Edits to a minibinder against a hemerythrin-like protein

The target is a hemerythrin-like domain-containing protein from Betaproteobacteria.

Target sequence: MSTTITTLVRQHRDCDEAIEQVEACVRAKDWDAAAGAFARLEFALQGNFSTEEQRLFPAFEQAVGFSNGPTAVMRHEHDEVRGLLDNAREWLELKDVAALAAELDTLVVLLQQHNVKEENVLFPMCQAQVKGLDTLLADFASGPAAHP

Starting binder: SIKEKDKKNLKKMKEIIEKYKKTGKLDVKELIEFIMAAFEITDNELIKDLKESIELVIEYAALLQ

Co-folded model of the target and the binder:
Amino acid sequence: MSTTITTLVRQHRDCDEAIEQVEACVRAKDWDAAAGAFARLEFALQGNFSTEEQRLFPAFEQAVGFSNGPTAVMRHEHDEVRGLLDNAREWLELKDVAALAAELDTLVVLLQQHNVKEENVLFPMCQAQVKGLDTLLADFASGPAAHP
Amino acid sequence: SIKEKDKKNLKKMKEIIEKYKKTGKLDVKELIEFIMAAFEITDNELIKDLKESIELVIEYAALLQ
């Protein structure tokens, strides 16, 4: 399995753990810890999503010659997750336990389905189709900070 | 539990994989249809159970390159 794929799967697990930490802080009503945990969740998800959107998805689309298939679905789901995060941040700021818990439950379900599709369908396709997959993230992770 | 949409997508995937097993061939449209049907499965355990079938189709796609 490619080091790129191993890195992305680890990022998925880090995001899973970050959500669990937010949920635990909310259950304890430890709002300072919840805010810290939520910031780490946002950072982890944006790191994973930007890596996929800026490196993996374009490499896949170039390799297969179309962009209206799996990666289009994944890009859409990234935007759905971003919307859920925006809502969750608002509920966290208001300390609305019920609304925040409901938003986090929706986020968990959506993200689990999203990651299962990536890990069991898209990532194997990338391993088969994308040449240079093992080095795909090296320039991204170590390159100069290029603003979007 | 399996929903009606999941049953429809599983049927599509099964038909495509059986054609491949019999003929050794899939066209690009069938490959895309197989992958998109897998992406529409809502039951996560079903997707995991289908991993070997998905990998077989993906290996075929790699041989086309």
């Amino acid at each position: 399995m490619s080091t790129t794929i191993t890195t992305l799967v680890r990022q998925h697990r880090d995001c899973d753990e970050a959500i669990e930490q937010v949920e635990a802080c909310v259950r304890a009503k430890d709002w300072d810890a919840a805010a810290g945990a939520f910031a780490r969740l946002e950072f982890a998800l944006q790191g994973n999503f930007s890596t996929e959107e800026q490196r993996l998805f374009p490499a896949f689309e170039q390799a297969v010659g179309f962009s209206n298939g799996p990666t289009a679905v994944m890009r859409h789901e990234h935007d759905e997750v971003r919307g859920l995060l925006d809502n969750a941040r608002e509920w966290l700021e208001l300390k609305d336990v019920a609304a925040l818990a409901a938003e986090l439950d929706t986020l968990v379900v959506l993200l689990q389905q999203h990651n299962v599709k990536e890990e069991n369908v898209l990532f194997p396709m990338c391993q088969a189709q994308v040449k240079g997959l093992d080095t795909l993230l090296a320039d991204f992770a170590s390159g100069p900070a290029a603003h979007p | 539990s399996i929903k009606e949409k999941d049953k429809k997508n599983l049927k599509k995937m099964k038909e495509i994989i059986e054609k491949y097993k019999k003929t050794g061939k899939l066209d690009v449209k069938e490959l895309i249809e197989f992958i998109m049907a897998a992406f529409e499965i809502t039951d996560n355990e079903l997707i995991k159970d289908l991993k070997e079938s998905i990998e077989l189709v993906i290996e075929y796609a790699a041989l086309l390159q």

All structures and changes in binding described here are computed predictions, not measurements.

The first mutant, I32->L, scores level with the starting design, which remains the reference, the best design so far. In the binder's second helix, leucine rests against target F66 as isoleucine does, suggesting that this loop residue accepts either aliphatic shape.

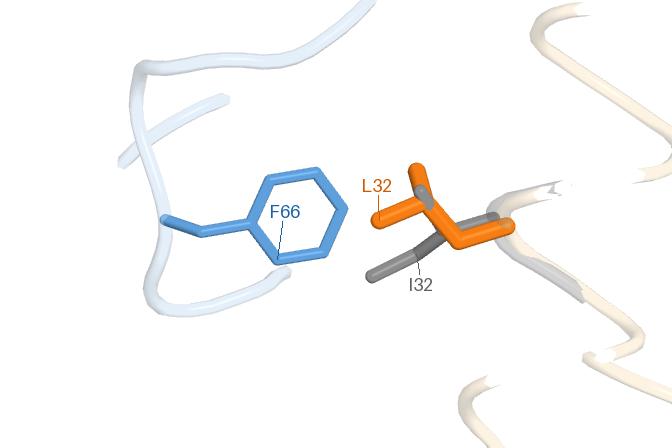
I32->L beside target F66, with the old side chain in gray, the new one in orange and target residues in blue. Only one of the repeated predictions is pictured each time, with dashes for its possible hydrogen bonds; the text goes by what most predictions agree on, which may be fewer bonds.

F39->P weakens predicted binding. F39, also in the second helix, lies against target P70, V73, M74, K117 and V121, whereas the mutant has no reliable pose. Proline probably both leaves this largely nonpolar patch uncovered and disrupts the helix.

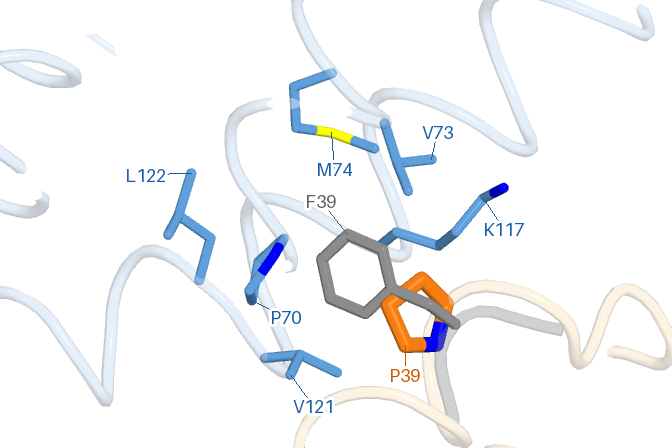
F39->P, overlaid on the reference pose, near target P70, V73, M74, K117 and V121.

I32->L + A38->P + N44->M scores below the reference and cannot be placed with confidence. Binder A38 normally grazes target V121, and N44, in the third helix, meets target Q113 and V116. Since I32->L is tolerated alone, suspicion falls on the helix-breaking proline, the methionine or both.

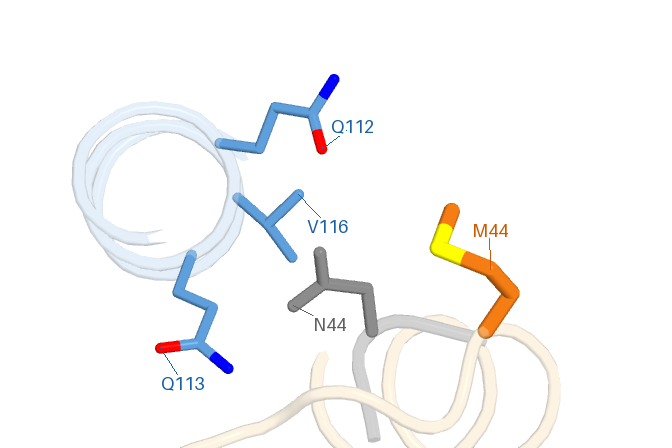
N44->M, overlaid on the reference pose, near target Q112, Q113 and V116.

N44->Y is predicted to be harmful. No dependable pose emerges, and an aromatic ring may be too large for the space asparagine occupies against target Q113 and V116.

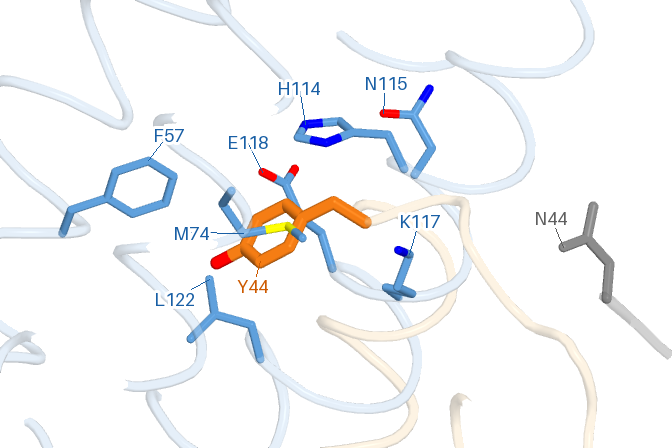
N44->Y, overlaid on the reference pose, near target H114, N115, K117 and E118.

With A38->I + I47->M + I54->N, predicted binding is weaker and the placement uncertain. In the reference's third helix, I47 contacts target V116 and N120, and I54 contacts target V121. The mutant adds bulk at 38 and polarity at 54, both beside that valine, while reshaping 47, so no one edit can be blamed.

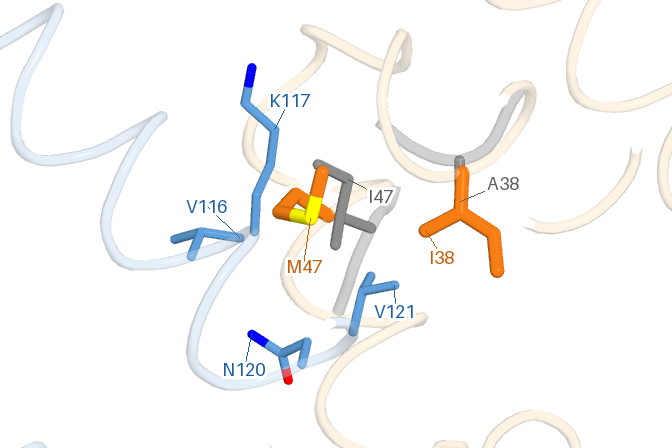
I47->M and A38->I, overlaid on the reference pose, near target V116, K117, N120 and V121.

I47->R ranks below the reference, without a trustworthy pose. A long, charged side chain is probably a poor substitute for the compact hydrocarbon that covers target V116 and N120.

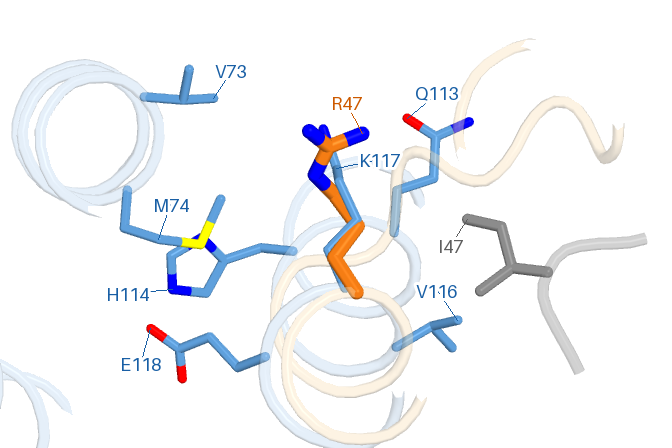
I47->R, overlaid on the reference pose, near target Q113, V116, K117 and E118.

A38->E lowers predicted binding and leaves the complex poorly defined. Alanine only brushes target V121, but glutamate would bring both extra volume and a charge to that nonpolar surface.

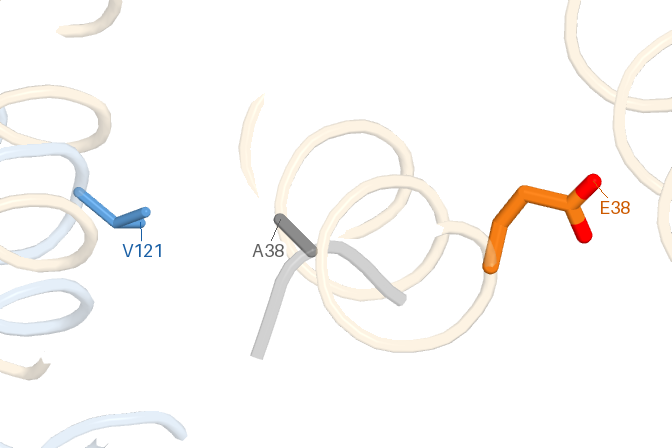
A38->E, overlaid on the reference pose, near target V121.

F39->M makes predicted binding much stronger and becomes the reference. Methionine keeps the contacts with target P70, M74, K117 and V121, loses the one with V73 in this model, and gains a hydrogen bond from its backbone to target K117. A flexible hydrophobic chain may fit the patch better than a rigid ring and let the backbone settle into place.

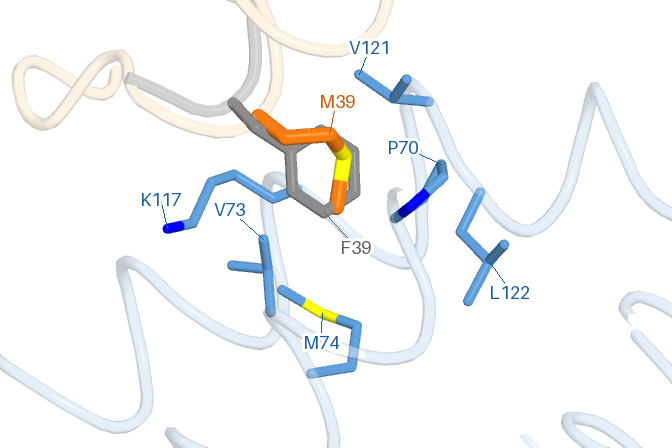
F39->M among target P70, V73, M74, K117 and V121.

K48->L is predicted to be helpful and is carried forward. In the third helix, lysine has no persistent target contact, and leucine only skims target N120. That contact explains little; removing a charge at the rim of the interface may contribute.

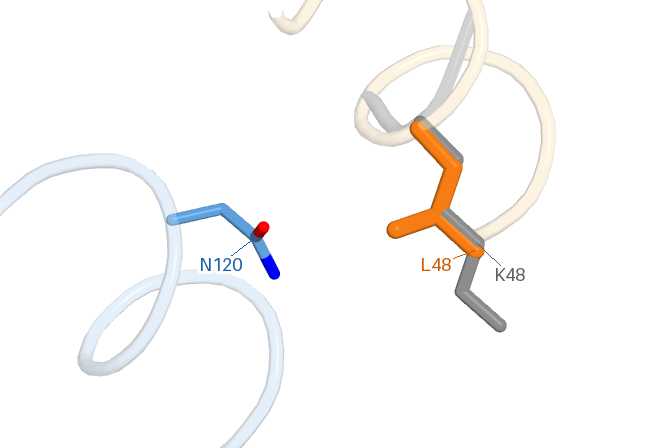
K48->L beside target N120.

N44->P leaves predicted binding essentially unchanged and is not kept. Proline retains the contacts with target Q113 and V116 and adds Q112. Unlike tyrosine it is compact, and this position is near the start of the helix, where proline is often tolerated.

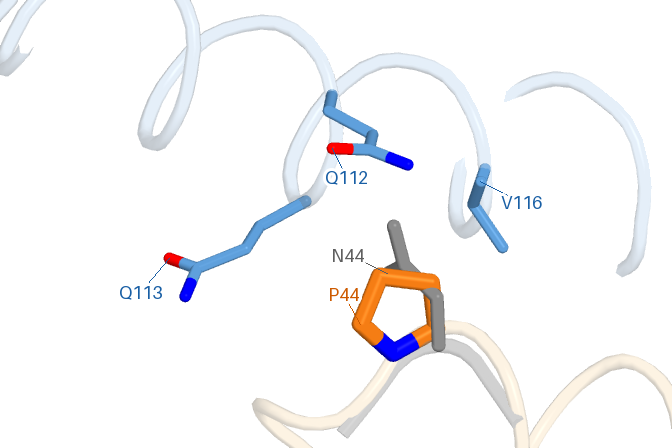
N44->P beside target Q112, Q113 and V116.

A38->Q scores far below the reference. Alanine now sits directly against target V121, and glutamine yields no credible pose. Since neutral glutamine and charged glutamate both lose ground, size or polarity seems a likelier cause than charge alone.

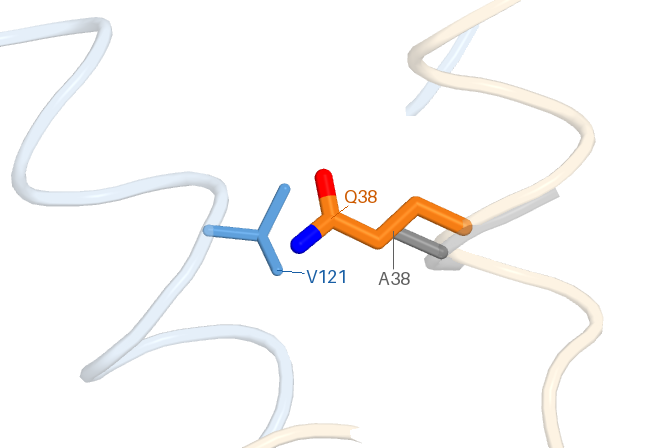
A38->Q beside target V121.

For M39->Q + I41->G + Q65->A, predicted binding is much weaker, with no settled pose. Glutamine puts an amide into methionine's hydrophobic patch, glycine removes a loop side chain that grazes target K117, and alanine shortens the terminal residue lying on target Q129. The change at 39 is a plausible cause, though it is not isolated.

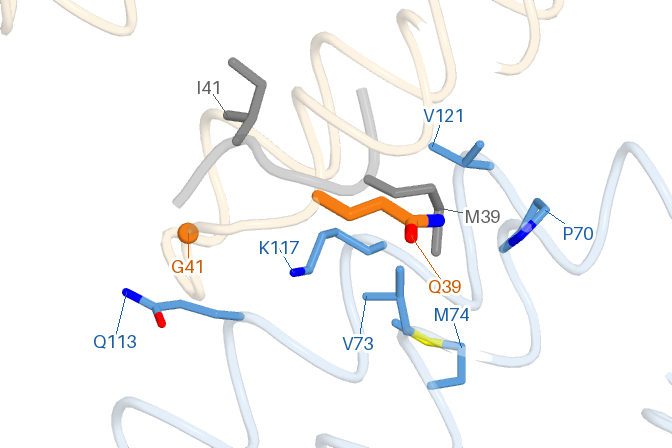
M39->Q and I41->G, overlaid on the reference pose, near target P70, V73, M74, K117 and V121.

D27->S is predicted to be harmless but brings no gain, so the reference stands. Neither residue at this binder loop position makes a lasting contact with the target.

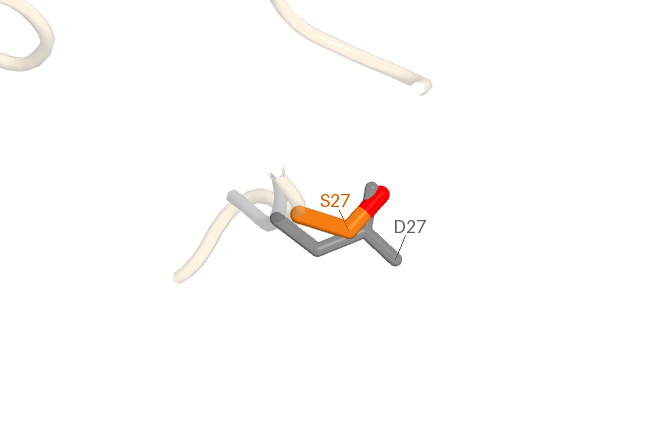
D27->S, with no target residue close enough to be drawn.

Q65->N scores about the same as the reference and is not adopted. Glutamine lies against target Q129, whereas the shorter asparagine hydrogen-bonds to it. The two amides appear interchangeable at the binder's C terminus.

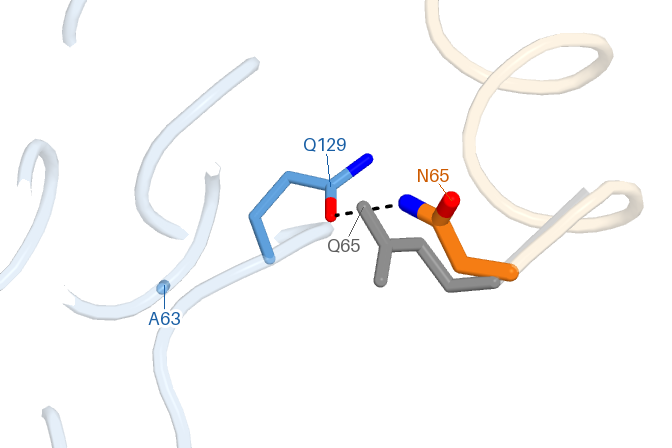
Q65->N near target A63 and Q129.

L48->Q + K51->N + Q65->E sharply reduces predicted binding and gives no reliable placement. Binder L48 and K51 both lightly touch target N120, and Q65 meets target Q129. The mutant gives up the favorable leucine, shortens a nearby side chain and adds negative charge at the terminus, and these effects cannot be separated.

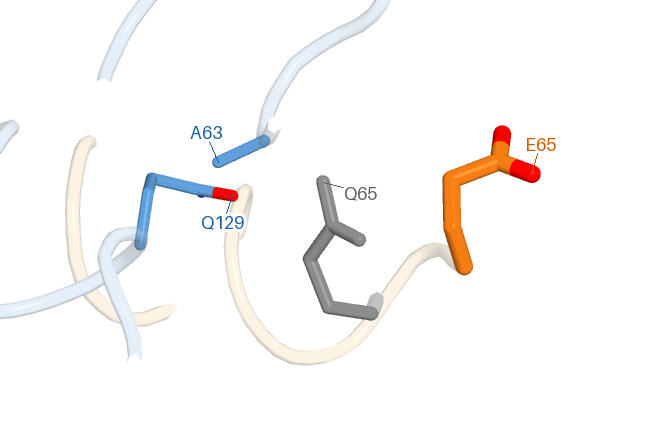
Q65->E near target A63 and Q129.

I58->Y is predicted to be very harmful. Isoleucine in the third helix fits against target P124 and M125, while the tyrosine mutant cannot be positioned with confidence. The ring probably needs more room than this site offers.

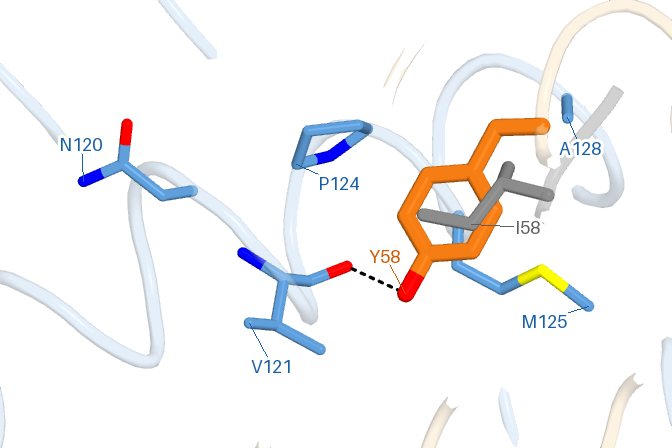
I58->Y near target V121, P124, M125 and A128.

I2->V + I32->F + T42->A scores above the reference and replaces it. I32 has no stable target contact in the outgoing reference, but F32 lies along target loop residues F66, N68 and G69. Binder position 2 stays off the interface, and A42 preserves threonine's backbone hydrogen bond to target Q113. Elsewhere, binder I35 gains target P70, while A38 loosens from target V121 and I47 loses target N120. The aromatic ring covering the loop is the likeliest source of the gain, although the edits are not tested separately.

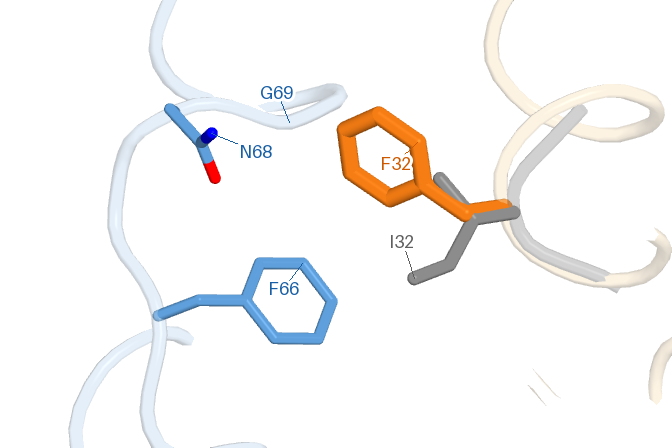
I32->F beside target F66, N68 and G69.

With I58->M, predicted binding is far weaker. Methionine keeps target M125 but loses P124. Binder A38 and I47 regain target V121 and N120, respectively, while I35 comes away from V121. Together with the tyrosine result, this suggests that the site needs isoleucine's compact, branched shape as well as its hydrophobicity.

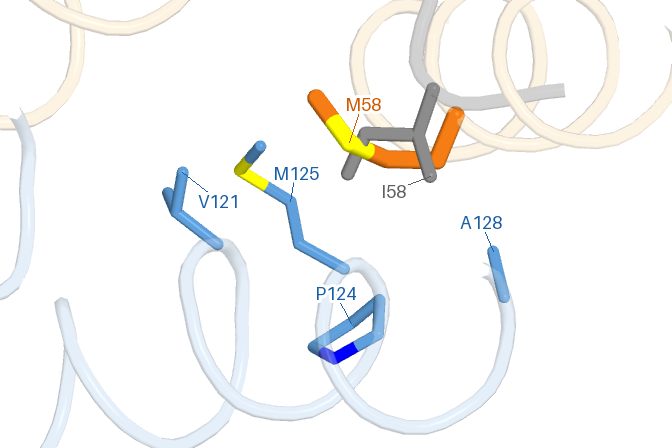
I58->M near target V121, P124, M125 and A128.

A38->F + A42->Q + I54->L falls well below the reference. F38 presses on target V121, which alanine only grazes, Q42 keeps the backbone bond to target Q113, and L54 reaches target N120 as well as V121. However, binder I35 loses target P70 and V121, and N44 loses target V116. Crowding around V121 may push the binder off these contacts, consistent with the other substitutions at 38, but the individual contributions are unknown.

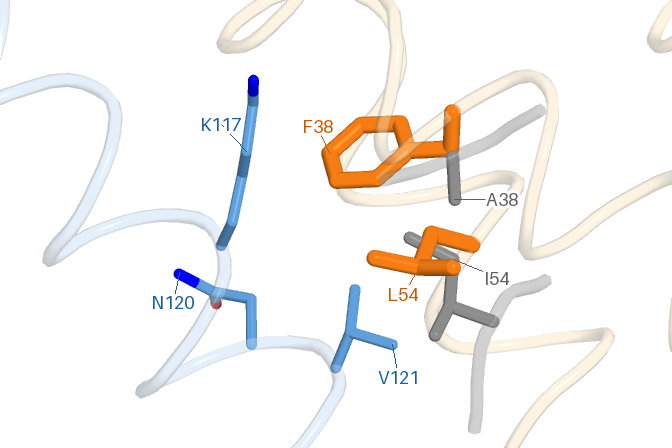
I54->L and A38->F near target K117, N120 and V121.

The best design overall carries I2->V + I32->F + F39->M + T42->A + K48->L. Its predicted binding is much stronger than that of the starting design, and its interface is modelled with confidence.

Final binder: SVKEKDKKNLKKMKEIIEKYKKTGKLDVKELFEFIMAAMEIADNELILDLKESIELVIEYAALLQ

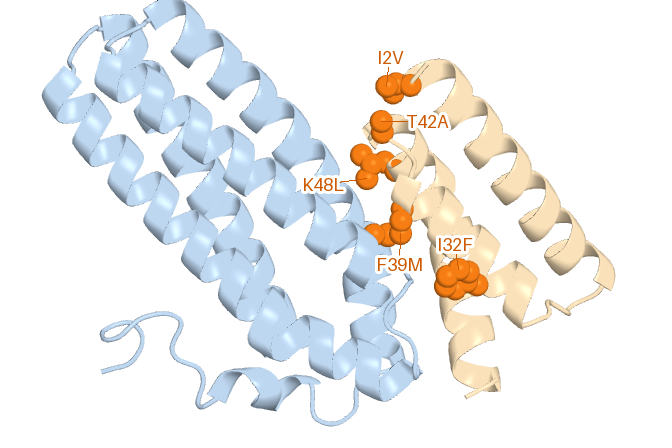
The final complex, with the target in pale blue, the binder in pale orange and side chains that differ from the start as orange spheres.

The predictions favor a binder that covers the target's nonpolar surface with closely fitted hydrophobic side chains on two helices. On the second helix, methionine is preferred at 39, against target P70, V73, M74, K117 and V121, with a backbone bond to K117. It is flanked by I35 on target P70, V121 and M125 and by M36 on target G69 and P70, neither of which is varied here. Phenylalanine at 32 appears to suit the target loop around F66. On the third helix, the favored arrangement is isoleucine at 47, 54 and 58, facing target V116, V121 and P124 with M125, respectively, and leucine rather than lysine at 48.

The edges are more permissive. Binder position 42 bonds to target Q113 through its backbone with either threonine or alanine, 44 accepts compact asparagine or proline, and 65 accepts either amide beside target Q129. The predictions argue against anything larger than alanine at 38, proline at 39, tyrosine at 44, arginine at 47, and tyrosine or methionine at 58.